# Side-chain edits in a nanobody against an HxlR-type protein

The target is an HTH hxlR-type domain-containing protein from Actinomycetes.

Target sequence: MTQREPDAGAILPYCPYFDAATRMLGRRWAATVLRVLVVGPARFSDIAAAIPGMTDKLLSQRLKDLEVEGMVERRVDPGPPVRVDYRLTEKGAALSKVLLALNRWALRWVEPVAH

Starting nanobody, numbered sequentially: DVQLVESGGGLVQAGGSLRLSCAASGFTLSDYVMYWGRQAPGKGREWVSGISLDLGTTAYASSVKGRFTISRDNAKNTLYLQMNNLKPEDTALYYCARADDGGSFEYYAYWGQGTQVTVSS

Predicted structure:
Amino acid sequence: MTQREPDAGAILPYCPYFDAATRMLGRRWAATVLRVLVVGPARFSDIAAAIPGMTDKLLSQRLKDLEVEGMVERRVDPGPPVRVDYRLTEKGAALSKVLLALNRWALRWVEPVAH
Amino acid sequence: DVQLVESGGGLVQAGGSLRLSCAASGFTLSDYVMYWGRQAPGKGREWVSGISLDLGTTAYASSVKGRFTISRDNAKNTLYLQMNNLKPEDTALYYCARADDGGSFEYYAYWGQGTQVTVSS
């Protein structure tokens, strides 16, 4: 019985799936927001506080973009008091290994921007 | 083989303290995002705290922030949860978890069996 490989761009010089993924992660702060959520669910204010230079307007825009991409979900716990947090979806969680590998590579090879 | 063994639970009066331990074997604890979670009777699993794979970011559920502290001892390959000012609503089975490949607390995590914490009023 022959197992069929998907005809995905993963074996071509250009891969549209890889390109789409890197464009999503290349939005300002997108990968950083995802990395914060790998540690655990977080309220909006907790995410903002974890990222130097983050504005509320930009964070709101990034979280909406990540929700549209199916990476992050906003969850409302209705108990008293009502709690609202953000967390990774299953799709978003599946990316955690890649984010952490990028983090390890960056710790070795990248100089962060001064100021 | 990967193992997570929790200990340090017990019965404690409200306002008291406990320190939970999670002894990890079969992997290096500092290479992974690690979590504490809990499950109270009749409720779903609740994320309590997480710690990143370096010595950097910790995070806490709002219900425990300021009272609980996650830490690890890399030399002993052990994760800790210091729980202070315990309340009856903290009563639950507490377990540590490791993110599996591409994981988070809710997805792809490897779990220990847990240690019971009971807080009496």

All structures and binding outcomes here are model predictions, not measurements.

## 1. V33Y+G50Y

Val33 in CDR1 rests against target Val38, while Gly50 in CDR2 grazes target Val39. The predicted effect of two tyrosines is much weaker binding. No reliable pose emerges, perhaps because space is limited, and the starting nanobody remains the parent sequence.

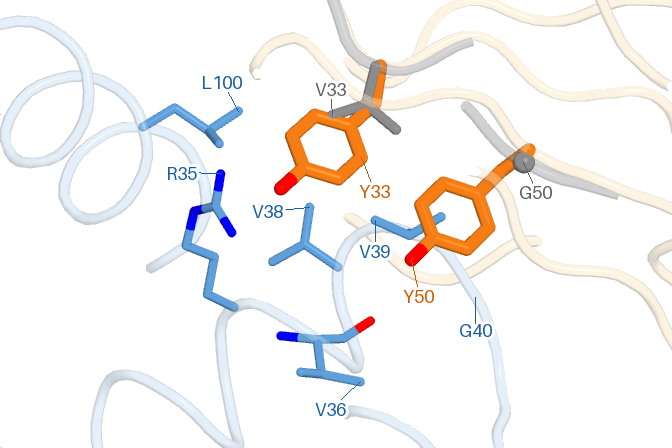
V33Y+G50Y overlaid on the parent pose, with old side chains gray, new ones orange and target residues, including Val38 and Val39, blue. Dashes in these pictures mark polar contacts in a single prediction; the text goes by what most predictions agree on, which may be fewer bonds.

## 2. I51L+F105W

Ile51 in CDR2 skims target Val39, and Phe105 in CDR3 has no consistent partner. Predicted binding moves upward, and this design becomes the parent sequence. Neither new residue adds contacts, so the effect may be indirect. Binder Asp54 now engages target Asn103 and Arg104, binder Leu55 gains a backbone hydrogen bond to target Arg35, and binder Leu53 leaves target Leu100.

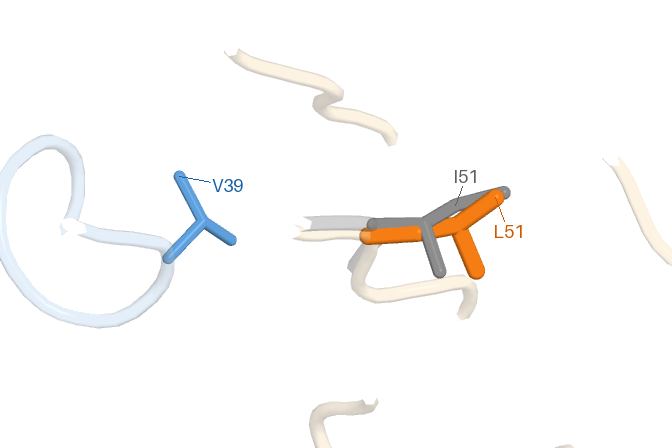
I51L beside target Val39.

## 3. D54F+S104A

Asp54 in CDR2 makes a salt bridge with target Arg104 and a backbone hydrogen bond to Asn103; Ser104 in CDR3 brushes target Leu88 and Ala93. The edits are expected to make binding inferior to that of the parent sequence. Phe54 keeps the hydrogen bond and covers target Leu100, Asn103, Arg104 and Leu107, while Ala104 meets target Ala93. Losing the salt bridge, and some packing by binder Val33 and Leu55, may outweigh these additions.

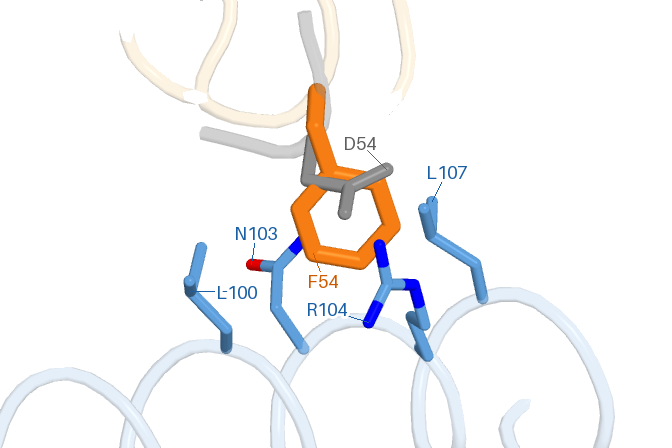
D54F among target Leu100, Asn103, Arg104 and Leu107.

## 4. V33I

Binder Val33 lies against target Val39 and Leu100 in the parent sequence. Isoleucine gives essentially no change in modelled affinity and is not retained. It also reaches target Val38, so the extra methyl group seems tolerated without benefit.

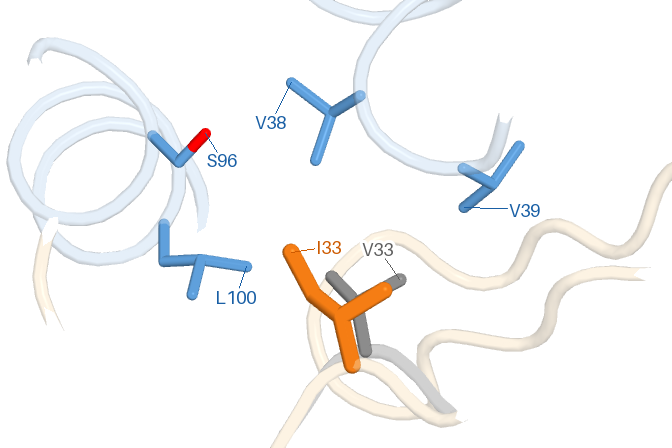
V33I near target Val38, Val39 and Leu100.

## 5. D54W+Y107T

Binder Asp54 pairs with target Arg104, and Tyr107 in CDR3 lies across target Thr89, Glu90 and Ala93. The computed result is much weaker binding for this design, whose placement is uncertain. Either the bulky indole or the loss of the tyrosine's broad surface could be responsible.

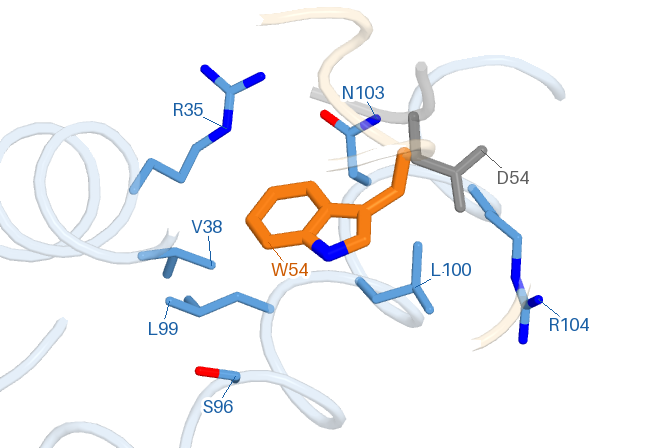
D54W with target residues including Leu100, Asn103 and Arg104.

## 6. D54F+Y108P

Binder Asp54, the partner of target Arg104, changes alongside Tyr108 in CDR3, which touches and hydrogen-bonds to target Glu90. Predicted engagement is greatly reduced relative to the parent sequence, with no dependable pose. Proline cannot reproduce the tyrosine's contacts and may distort the loop, adding to any cost of Phe54.

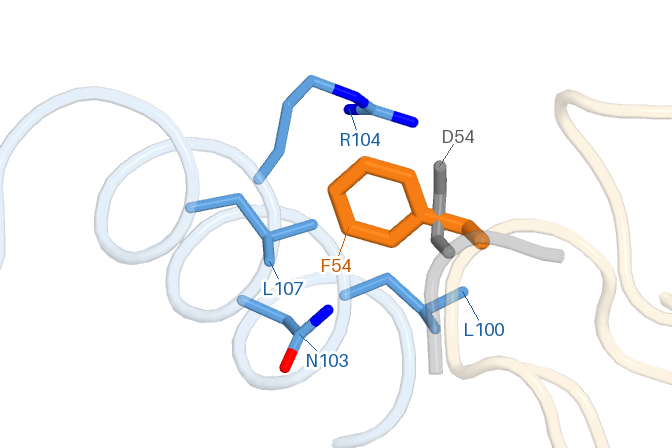
D54F facing target Leu100, Asn103, Arg104 and Leu107.

## 7. L55V+Y107L

Leu55 in CDR2 nestles among target Arg35, Val38, Leu100 and Asn103, while binder Tyr107 covers target Thr89, Glu90 and Ala93. The expected effect of the two edits is weaker binding. The new contacts are uncertain, but valine's shorter reach or the missing aromatic ring may spoil the fit.

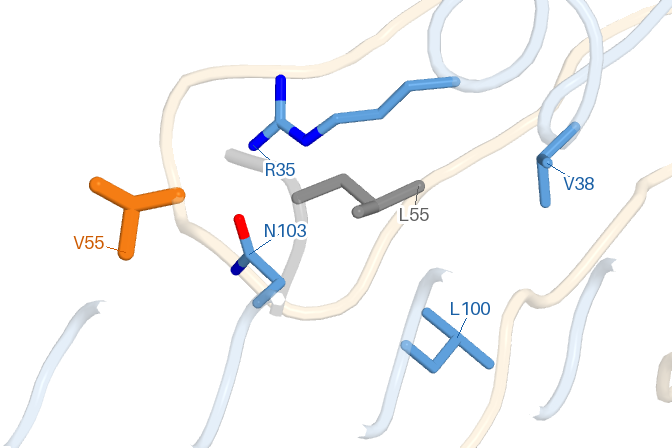
L55V overlaid on the parent pose, with target Arg35, Val38, Leu100 and Asn103.

## 8. D54F

Binder Asp54, which contacts target Asn103 and Arg104, now changes alone. Predicted binding moves downward, and no pose is well defined. Phenylalanine therefore appears unfavorable by itself, possibly because a large ring compensates poorly for the salt bridge.

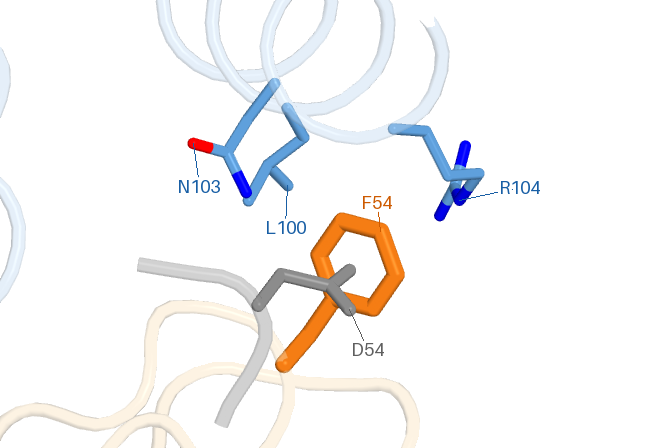
D54F beside target Leu100, Asn103 and Arg104.

## 9. G103Y

Gly103 in CDR3 hydrogen-bonds through its backbone to target Ser96. Tyrosine is predicted to make this design a far poorer binder than the parent sequence. No trustworthy pose results; the ring may prevent the loop from approaching the target helix.

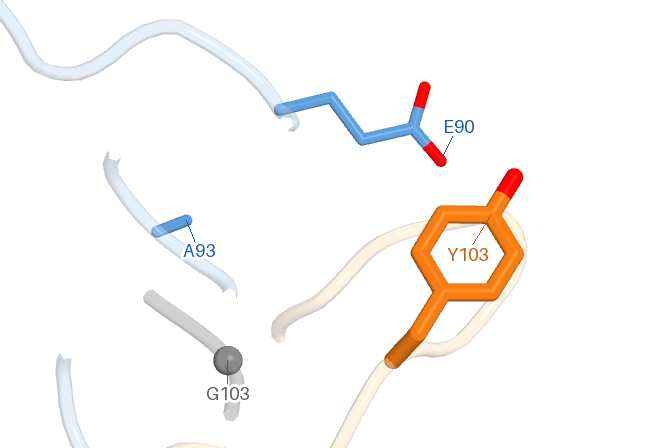
G103Y overlaid on the parent pose, near target Glu90 and Ala93.

## 10. L55E+Y107R

Charged residues replace binder Leu55, whose partners include target Val38 and Leu100, and binder Tyr107, beside target Glu90. The design shows a large loss in predicted affinity and cannot be placed reliably. A carboxylate among nonpolar groups is probably costly, and arginine may substitute poorly for the ring despite the nearby glutamate.

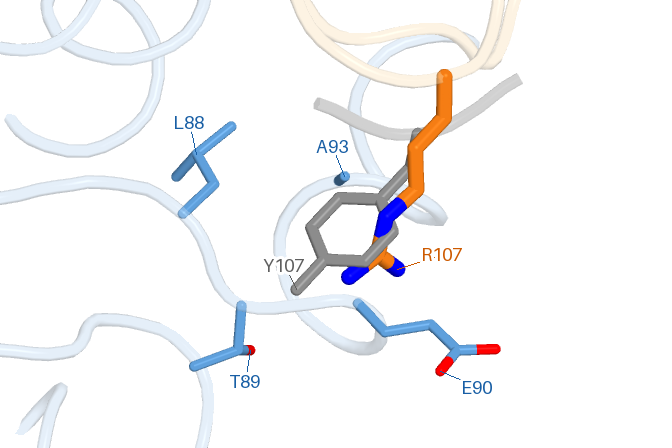
Y107R near target Thr89, Glu90 and Ala93.

## 11. D54V

A small branched side chain replaces binder Asp54, the salt-bridge partner of target Arg104. Tighter binding is computed, and the edit enters the parent sequence. Val54 keeps the backbone hydrogen bond to target Asn103 and leans on Leu100 and Arg104. Compact nonpolar packing apparently repays the lost charge pair where an aromatic ring does not.

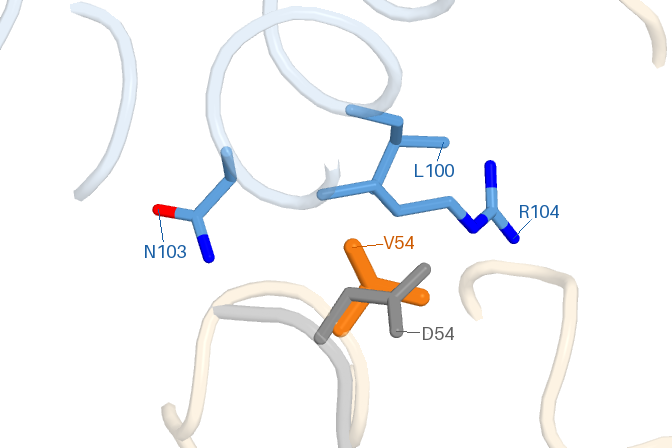
D54V with target Leu100, Asn103 and Arg104.

## 12. T57L+E106D

Thr57 in CDR2 only just reaches target Arg35 and Val39, while Glu106 in CDR3 forms salt bridges with target Arg75 and Arg87. Modelled engagement improves, and both edits are carried forward. Leu57 settles against target Arg35 and Val39, whereas Asp106 keeps only the bridge to target Arg87. Binder Asp101 trades its salt bridge with target Lys97 for a hydrogen bond between their backbones. The leucine's packing is a plausible cause, though neither edit is tested alone.

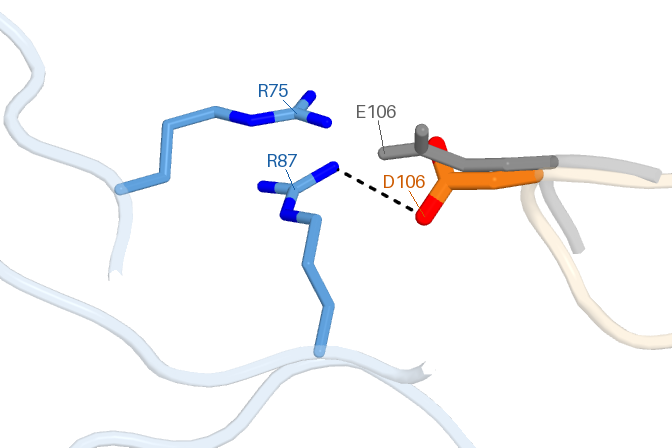
E106D beside target Arg75 and Arg87.

## 13. L55G

Binder Leu55 contacts target Arg35, Val38, Leu100 and Asn103. Removing its side chain is predicted to give much weaker binding. Gly55 makes only glancing contacts, and neighboring Val54 loses its packing against target Leu100 and its hydrogen bond to Asn103. The leucine thus seems both to fill this site and to position CDR2.

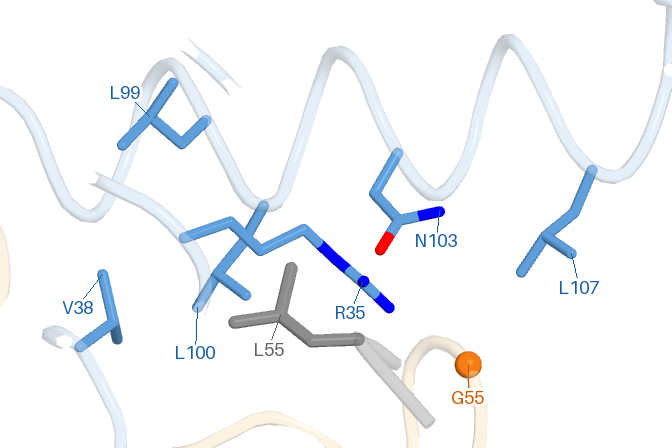
L55G amid target Arg35, Val38, Leu100 and Asn103.

## 14. G50P+G102D

Binder Gly50 lightly contacts target Val39, and Gly102 in CDR3 skirts target Ala93, Ala94, Ser96 and Lys97. Predicted binding falls steeply, leaving no credible pose. Either position may need glycine's small size or backbone freedom.

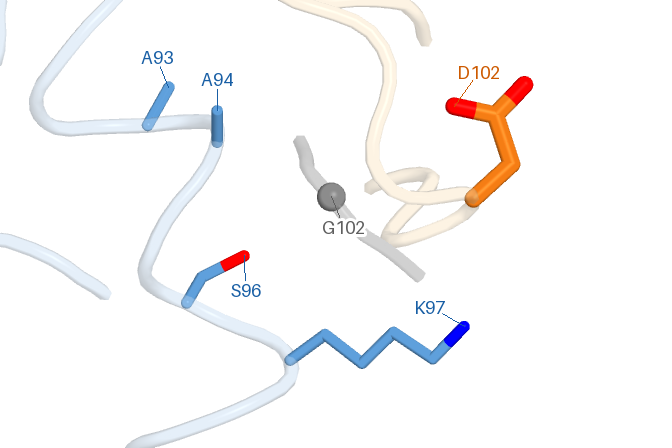
G102D overlaid on the parent pose, by target Ala93, Ala94, Ser96 and Lys97.

## 15. V54A+G103A

Binder Val54 rests on target Leu100 and Arg104, and binder Gly103 hydrogen-bonds to target Ser96. The alanines make modelled binding far inferior to that of the parent sequence. Ala54 keeps only its backbone bond to target Asn103, and binder Asp31 loses its bond to target Arg104. Ala103 retains the glycine's bond and adds one to target Ala93. Lost packing may explain the decline, although strain in CDR3 could contribute.

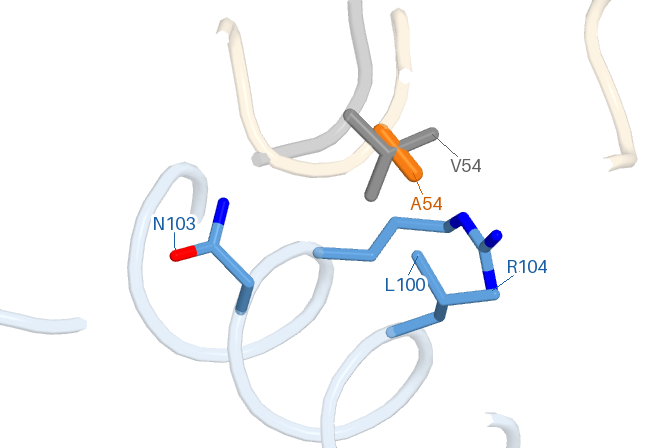
V54A near target Leu100, Asn103 and Arg104.

## 16. W105F+D106E

Binder Trp105 now lies against target Pro41, and binder Asp106 pairs with target Arg87. Restoring the starting residues gives a loss in predicted affinity. Phe105 has no lasting contact, while Glu106 bridges both target Arg75 and Arg87. The additional salt bridge apparently fails to offset losing the tryptophan's packing or the backbone bond between binder Asp101 and target Lys97.

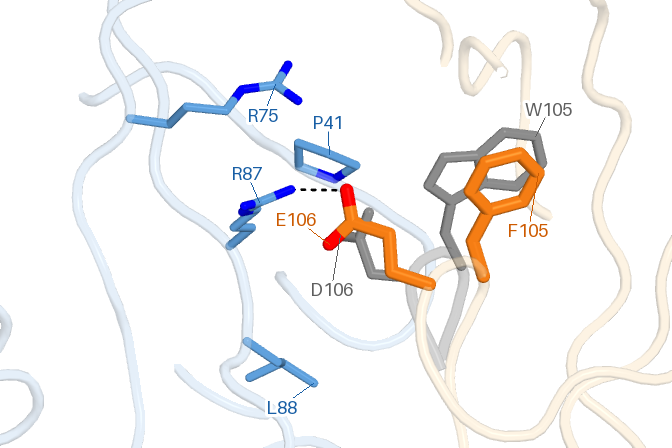
W105F+D106E with target Pro41, Arg75 and Arg87.

## 17. G50L+L55Q

Binder Gly50 borders target Val39, and binder Leu55 occupies the patch around target Val38 and Leu100. The computed outcome is much weaker binding, without a reliable pose. Crowding at position 50, a polar amide at position 55, or both may be responsible.

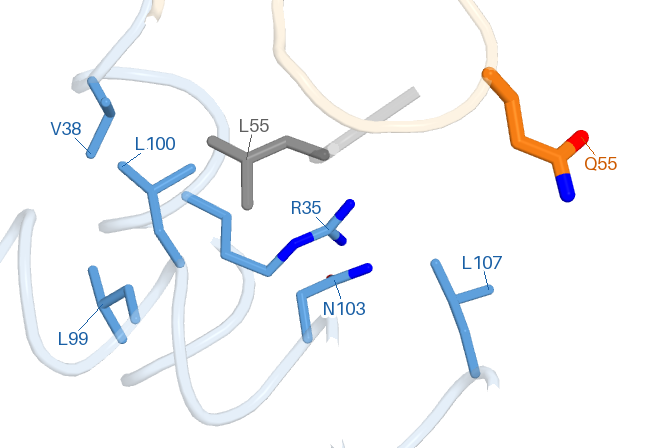
L55Q overlaid on the parent pose, among target Arg35, Val38, Leu100 and Asn103.

## What the predictions favor

Design 12, carrying I51L+D54V+T57L+F105W+E106D, ranks best overall. Its interface is modelled with confidence, and its predicted binding is far stronger than that of the starting nanobody.

Final sequence: DVQLVESGGGLVQAGGSLRLSCAASGFTLSDYVMYWGRQAPGKGREWVSGLSLVLGLTAYASSVKGRFTISRDNAKNTLYLQMNNLKPEDTALYYCARADDGGSWDYYAYWGQGTQVTVSS

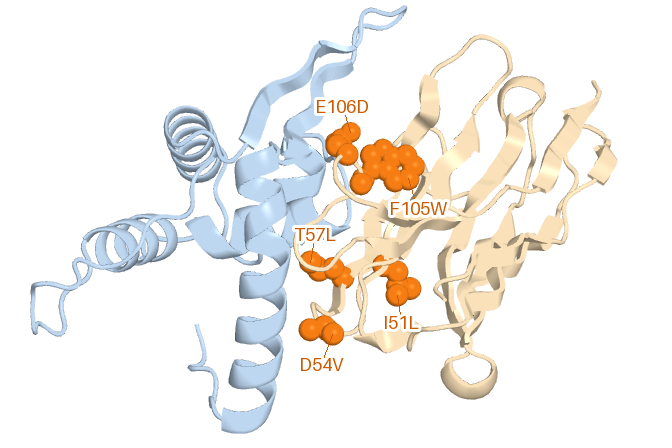
The final complex, with the target pale blue, the binder pale orange and side chains that differ from the start as orange spheres.

The predictions favor aliphatic side chains around target Val38, Val39 and Leu100. Single edits support binder Val54 and Leu55 most directly, and either valine or isoleucine serves at 33. Binder Leu51, Leu57, Trp105 and Asp106 are supported only through paired edits.

Binder Tyr35 and Trp47 hydrogen-bond to the target backbone, and binder Lys65 pairs with target Asp46, although none of these is varied. In CDR3, the favored arrangement places an acidic residue at 106 opposite target Arg87, and tyrosines at 107 and 108 around target Glu90.

The predictions argue against aromatic residues at binder position 54, glycine at 55 and tyrosine at 103. Paired edits also caution, less conclusively, against shorter or polar side chains at 55, alanine at 54, and replacing Gly50, Gly102, Tyr107 or Tyr108. Overall, closely fitted nonpolar packing appears to matter more than additional salt bridges.